The target is a bacterial DUF4406 domain-containing protein.

Target sequence: MSNQRKRETLQVATGEVRGLKVYISGPVTGRPRRNEPAFRRAAERIRAAGHEPLVPLDVVPEGVEGWHEAMRHCLTYLPTCDAVAMLDGWEGSRGARVELIVARACGLAEMRVGGKGSAL

Starting binder, a minibinder: DDEEERLFFKTPEEKEKYRRLKAPIGYSEKKQKALIEEMREAIPEMVKGMKKGNLAEAKKLQKEFDAAVKKGASLQDLARIFRKVVLLFAQ

The predicted pose of the binder on its target:
Amino acid sequence: MSNQRKRETLQVATGEVRGLKVYISGPVTGRPRRNEPAFRRAAERIRAAGHEPLVPLDVVPEGVEGWHEAMRHCLTYLPTCDAVAMLDGWEGSRGARVELIVARACGLAEMRVGGKGSAL
Amino acid sequence: DDEEERLFFKTPEEKEKYRRLKAPIGYSEKKQKALIEEMREAIPEMVKGMKKGNLAEAKKLQKEFDAAVKKGASLQDLARIFRKVVLLFAQ
């Protein structure tokens, strides 16, 4: 049995692997209430599945404005996660697109929440 | 790997963050090419926002990435350079 297959199985968010840290990525800028309800709904689903969500809105210090500074804070946390969950509309978000690229470069598992083909 | 960690990290916390980074694996040729192009496009965004003290190193990494692409470097090698840009940006 290959080491690659075992590592990929452990990195995939499944019912066989519990307690994964899941970074939630999606649009923030230009959305009502910074799209917080969508982030919170995703977090609830992730917790219900037995995983630990990370909501980026919670890790950016109060008073931080501007895309680069907010991303700087978020990117200290993203590589520490096991998976990334993309919210609807992520394709139009500069921040979410960068986060997905970073997640892929770091070998995070990918999942969708509340959308077509969602595992959650 | 360990040599990369020594060259780019100053504190135990920074080293620990780097150690948790994982390599991309199991990607098809099409997905590999797409990720390389996405990394190439994302680097200028991070360089634009780089703290002043890190800008020279960020530009050096950008040139290193572009050169590695031209030489046909592996996805793993390119991702390693990209992750250095990410870590530098996050400082």

All structures and binding changes described here are computed, not measured in the lab.

## Trial 1: E14Q, K31R, E38Q

The short version for E14Q, K31R and E38Q: likely better binding than the starting design. Binder residue 38 stays against target I101, while its salt bridge to target R104 becomes a hydrogen bond. R31 keeps the lysine's salt bridge to target E110 and its proximity to the like-charged R104. Q14 newly grazes target T80, and the binder repositions. No single mutation can take the credit, and all three enter the template, the best design so far, on which each trial builds.

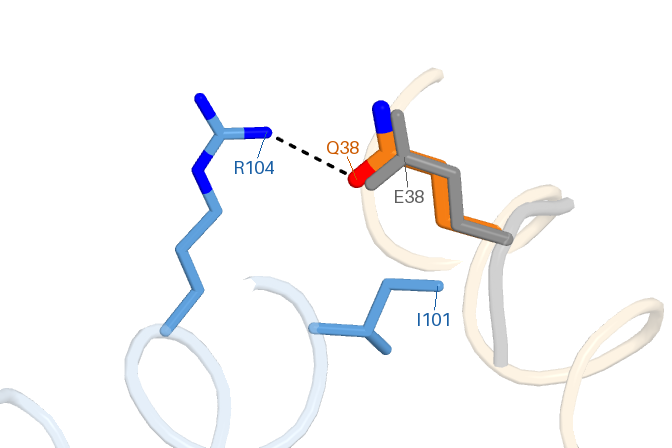
E38Q with target I101 and R104, showing the old side chain in gray, the new one in orange and target residues in blue. The close-ups each come from a single predicted structure, whose polar contacts are dashed; some don't hold up in repeat predictions, and the text doesn't count them.

## Trial 2: Q38Y, V86I, A90W

The call on Q38Y, V86I and A90W is strongly unfavorable for predicted binding. In the template, Q38 meets target I101 and R104, V86 lies against target L75 and V102, and A90 also touches L75. Every replacement is larger, so crowding is plausible, but the variant has no reliable modelled placement to confirm it.

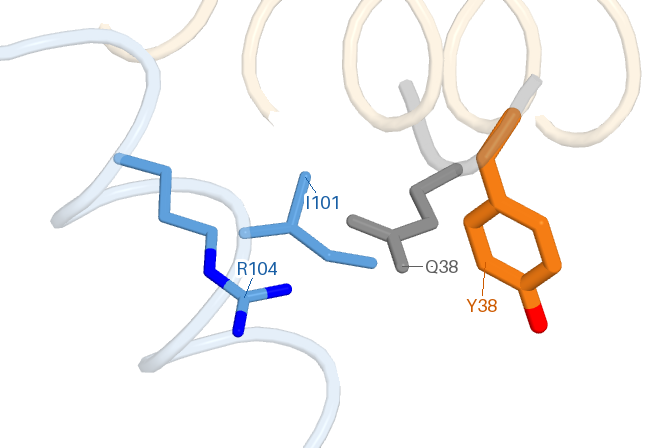
Q38Y overlaid on the template's pose, with target I101 and R104.

## Trial 3: I25T

The I25T variant is predicted to lose much of its affinity. Neither side chain at this binder loop position makes lasting contact with the target, so the contacts do not explain the loss. The binder does settle differently, perhaps because the more polar threonine supports the loop less well.

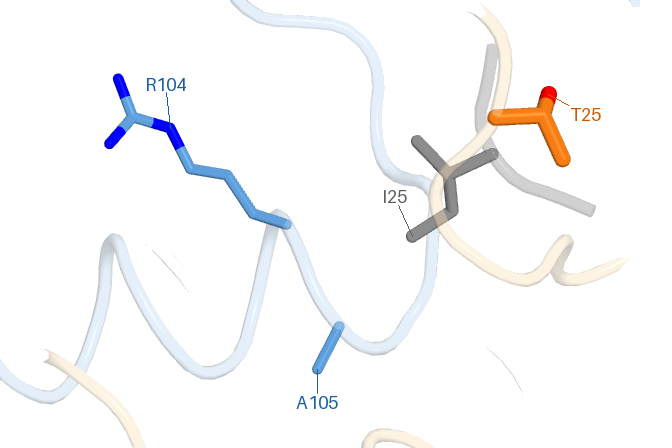
I25T with target R104 and A105.

## Trial 4: L87F

L87F in the binder: likely a better binder than the template. Neither residue, here in the binder's fifth helix, touches the target consistently, yet the binding position changes. The larger aromatic ring may act indirectly, by adjusting the binder's internal packing. F87 joins the template.

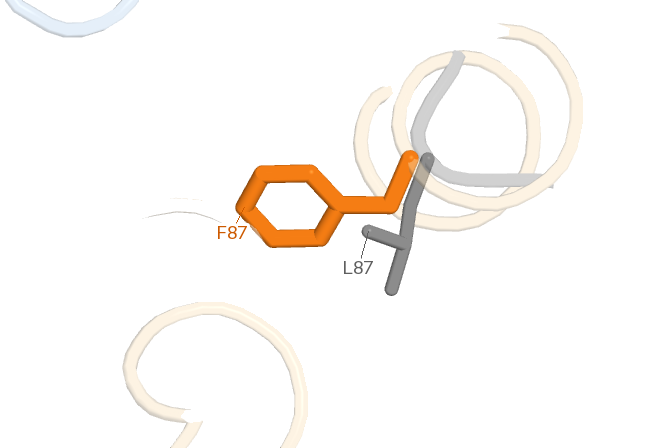
L87F, with no target residue close enough to be drawn.

## Trial 5: F9T, E45D, F82W

With F9T, E45D and F82W, the design is expected to bind far more loosely than the template. Binder F9 rests on target P79 and T80, E45 lies against target W67 and forms a salt bridge with R94, and F82 covers target I101, V102 and A105. The variant cannot be placed with confidence. Removing a ring, shortening an acid or fitting a bulkier ring into a hydrophobic patch could each be responsible.

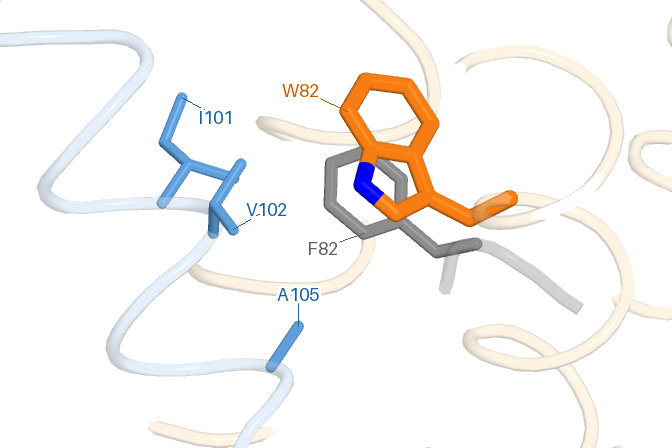
F82W overlaid on the template's pose, with target I101, V102 and A105.

## Trial 6: F9R, Q38D, M39V

The short version for F9R, Q38D and M39V: likely much worse binding. Binder R9 gives up the phenylalanine's contact with target P79 and T80, and the binder moves. D38 still touches target I101, and V39 settles against it where methionine only brushed I101 and A105. Losing the ring is the most visible cost, though it is not tested alone.

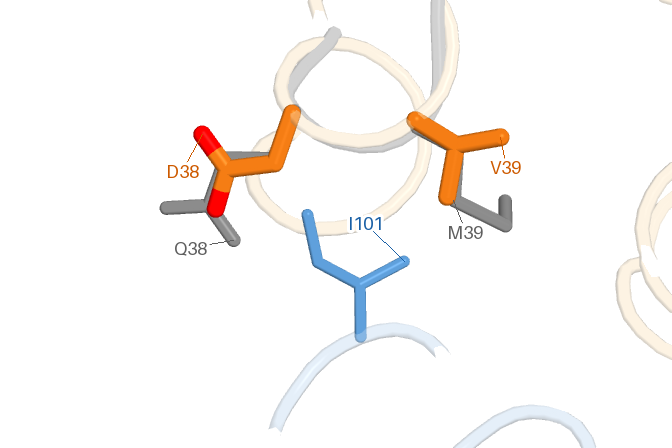
Q38D and M39V with target I101, the old binder overlaid on the new pose.

## Trial 7: Q38A, F82Y, R83E

Q38A, F82Y and R83E together are judged strongly unfavorable for predicted binding, and no dependable pose emerges. Alanine shortens the binder side chain that meets target I101, and tyrosine adds a hydroxyl to a ring surrounded by nonpolar target residues. R83E reverses the charge of a residue that hydrogen-bonds to the backbone of target A105 and lies along C106. Any of these could hurt.

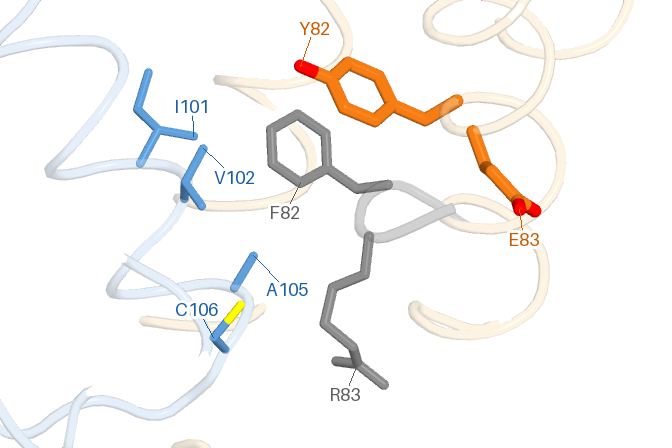
F82Y and R83E overlaid on the template's pose, with target I101, V102, A105 and C106.

## Trial 8: F89L

The F89L variant suffers a large loss of predicted affinity. Binder F89 spans target H68, M71, R72 and L75, with a backbone hydrogen bond to R72, whereas leucine retains only L75. Binder E45 also loses its backbone hydrogen bond to H68. New contacts from binder L21 to target P79 and from binder Q38 to target R104 do not compensate. This site appears to need the ring's broad surface as well as its hydrophobicity.

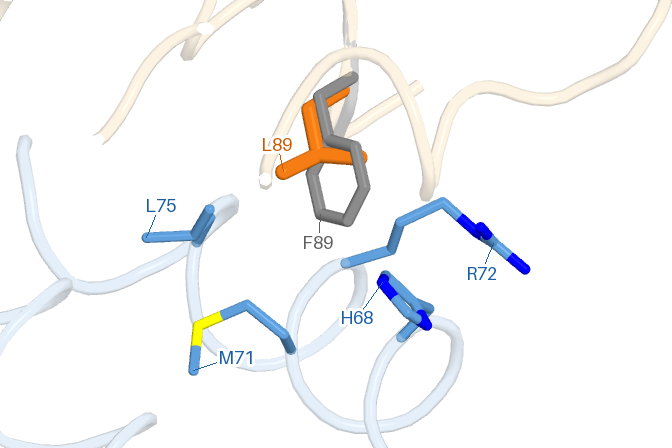
F89L with target H68, M71, R72 and L75.

## Trial 9: P24D

P24D in the binder: likely on par with the template. The loop proline leans on target R104 and A105, while aspartate makes no lasting contact and the binder adjusts its position. The proline's contacts therefore seem dispensable, but with nothing gained the template keeps P24.

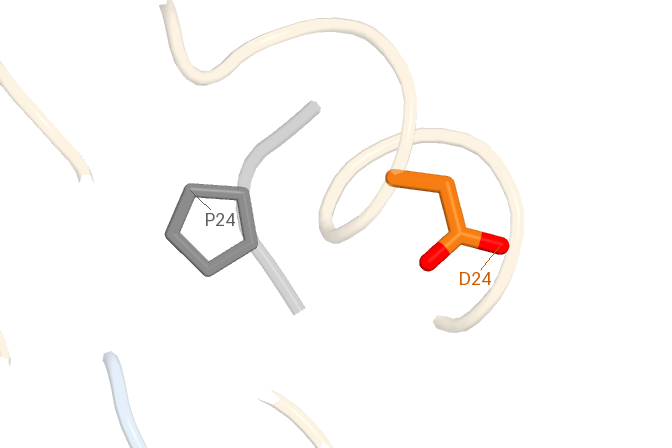
P24D, the old binder overlaid on the new pose, with no target residue close enough to be drawn.

## Trial 10: A42K

With A42K, the result is a far looser predicted binder than the template. The alanine, in the binder's third helix, only just reaches target I101. Lysine presses against target V98 and I101 but brings its positive charge close to target R97. Repulsion and the cost of putting a charge beside nonpolar residues probably outweigh the added contact.

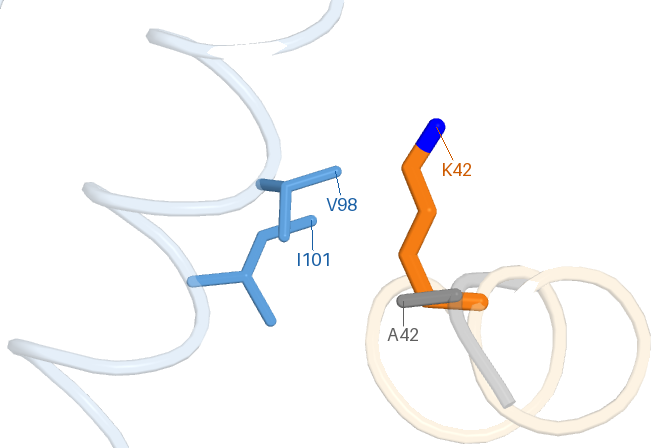
A42K with target V98 and I101.

## Trial 11: E45V, A79Y

The short version for E45V and A79Y: likely better binding. Binder V45 gives up the salt bridge to target R94 but still lies against W67 and R94 and keeps the backbone hydrogen bond to H68. Binder Y79 extends the alanine's contact with target A105 to R104. Valine may suit the tryptophan's nonpolar surface, and a tyrosine ring can lie well along an arginine.

Elsewhere, binder K17 gains hydrogen bonds to the backbone of target P79 and C81, binder L21 reaches target G107, and binder R31 loses its salt bridge to target E110. The benefit cannot be divided between the two mutations, and both enter the template.

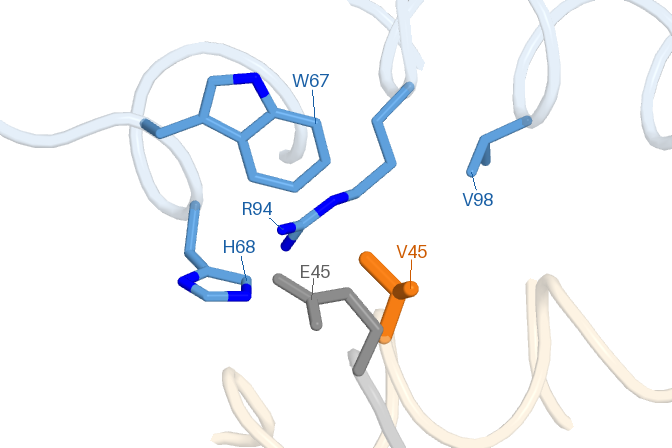
E45V with target W67, H68, R94 and V98.

## Trial 12: E41I

The computed verdict on E41I is strongly unfavorable. Binder E41 only skims target R97, and the variant has no trustworthy placement. So light a contact hardly explains the loss, although the acid may help offset the nearby positive charge in a way isoleucine cannot.

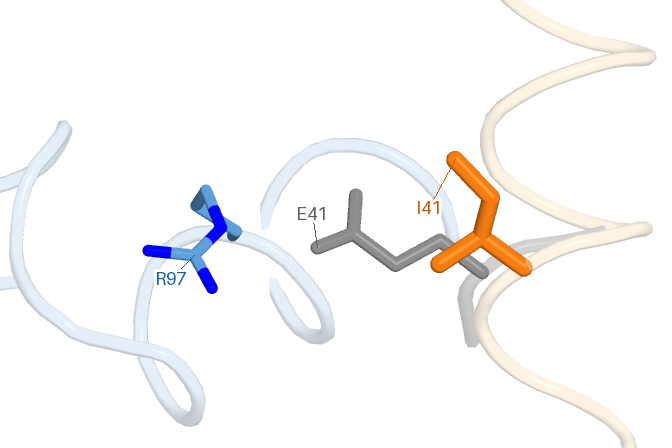
E41I overlaid on the template's pose, with target R97.

## Trial 13: F89E

The F89E variant is expected to lose a great deal of affinity, and its position on the target is uncertain. Glutamate might in principle pair with target R72, but it cannot replace a ring lying across H68, M71, R72 and L75. Together with F89L, this points to a need for a large aromatic side chain.

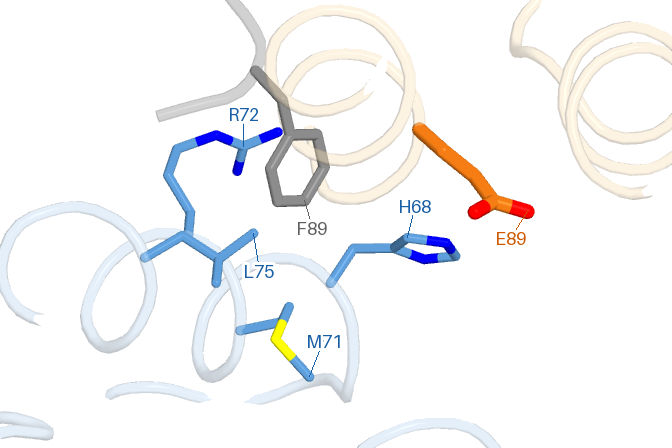
F89E overlaid on the template's pose, with target H68, M71, R72 and L75.

## Trial 14: Q14S, M39K, A90Y

Q14S, M39K and A90Y in the binder: likely a much poorer binder than the template. There, Q14 hydrogen-bonds to the backbone of target T80, M39 touches target I101, and A90 sits against target L75 and T76. Serine may be too short, lysine too polar or tyrosine too large. Without a reliable pose, these possibilities remain open.

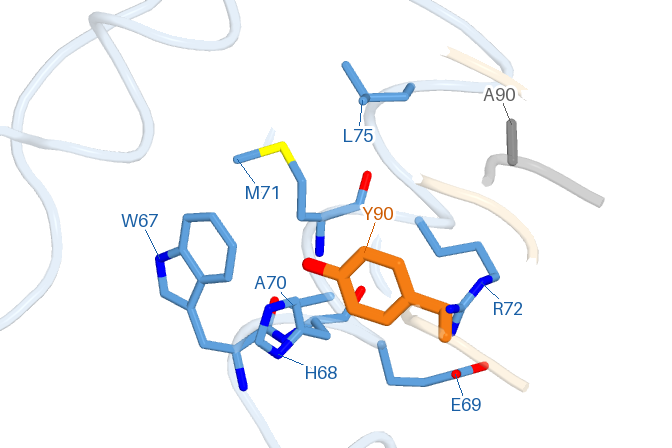
A90Y overlaid on the template's pose, with target residues including H68, M71, R72 and L75.

## Trial 15: Y79A, A90W

Combining Y79A and A90W gives a far looser predicted binder, with no convincing placement. The first mutation removes the binder ring that meets target R104 and A105, and the second puts a large ring where alanine fits against target L75 and T76. Every variant with a bulky residue at binder position 90 has fared badly, which suggests limited room, but each also carries other mutations.

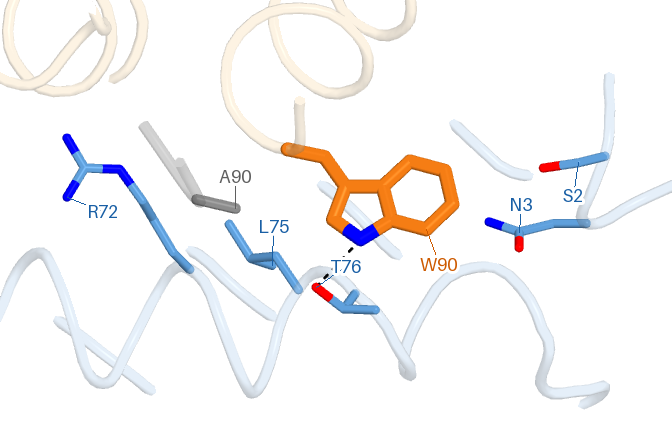
A90W with target residues including R72, L75 and T76.

## Trial 16: L21Y, K48Y

The short version for L21Y and K48Y: likely much worse binding. In the template, L21 nestles against target C106 and G107, and K48 lies along target H68. A rigid tyrosine ring might fit poorly at either site, but the variant's pose is too uncertain to tell which.

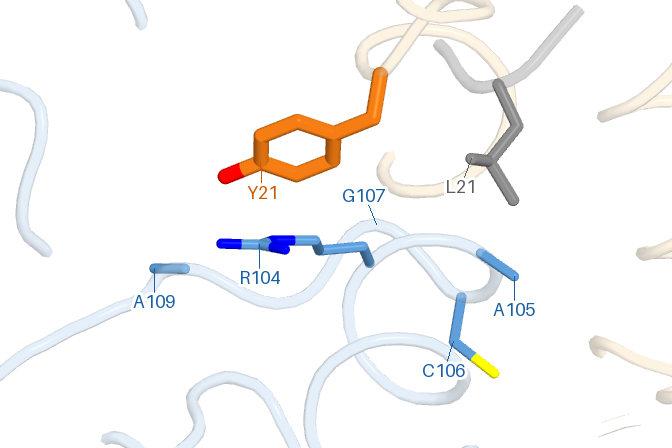
L21Y with target residues including A105, C106 and G107.

## Trial 17: Q14M, K51P

For Q14M and K51P, the predicted effect on binding is strongly unfavorable, and the variant finds no clear placement. Methionine cannot make the hydrogen bond from the binder's Q14 side chain to the backbone of target T80. Proline removes binder K51's like charge beside target R72, but also replaces the side chain touching that arginine and may distort the loop. Any electrostatic relief is evidently not enough for this pair.

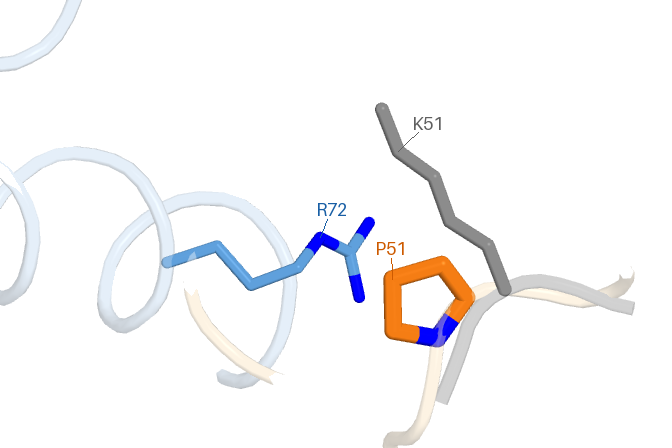
K51P with target R72.

## Trial 18: L21I

The L21I variant keeps roughly the same predicted affinity. Binder I21 stays against target C106 but no longer reaches G107. That contact seems to matter little when a hydrophobic side chain of similar size remains. The template retains L21.

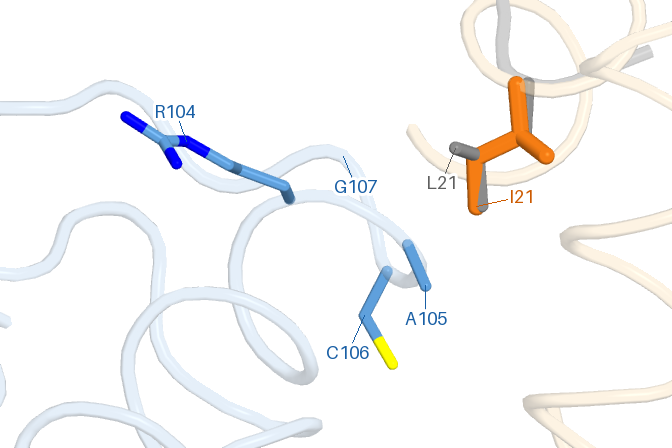
L21I with target R104, A105, C106 and G107.

## The final design

The best design is the one from trial 11, carrying E14Q, K31R, E38Q, E45V, A79Y and L87F. It is predicted to bind far better than the starting design, and its interface is modelled with confidence.

Final sequence: DDEEERLFFKTPEQKEKYRRLKAPIGYSEKRQKALIEQMREAIPVMVKGMKKGNLAEAKKLQKEFDAAVKKGASLQDLYRIFRKVVFLFAQ

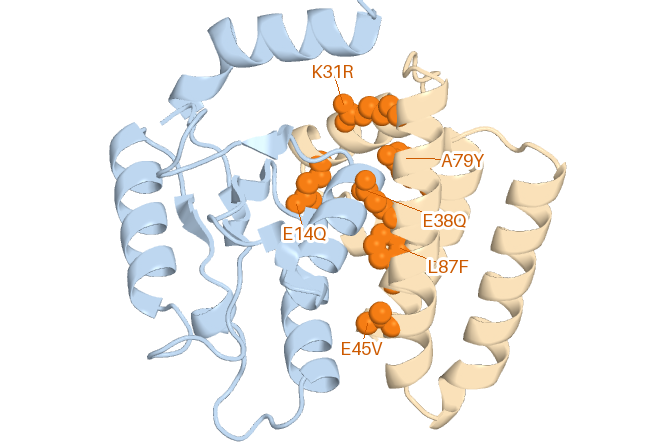
The final complex, with the target in pale blue, the binder in pale orange and side chains that differ from the start as orange spheres.

The predictions favor a hydrophobic center supplied by the binder's fifth helix. The clearest requirement is the aromatic F89 across target H68, M71, R72 and L75, where neither leucine nor glutamate serves. Alongside it, binder F82 covers target I101, V102 and A105, V86 meets V102, Y79 lies against R104 and A105, and F87 now reaches P79. A small residue at binder position 90 and the existing sizes at 82 and 86 look safest, though that evidence comes from combined mutations.

Along the binder's third helix, the favored design has neutral Q38 by target I101 and R104, and V45 against target W67 and R94, so salt bridges at these positions appear optional. Binder position 42 does better with small, uncharged alanine, and position 41 with glutamate, both near target R97. Around the edge, binder Q14, K17 and R83 offer hydrogen bonds to the target backbone, and position 21 accepts leucine or isoleucine against target C106.

The predictions argue against losing the ring at binder position 89, adding positive charge beside target R97, and introducing several bulky residues at once. They also discourage treating residues without steady target contact as free to change, since binder positions 25 and 87 both alter predicted binding and do best with the larger hydrophobic side chain tried.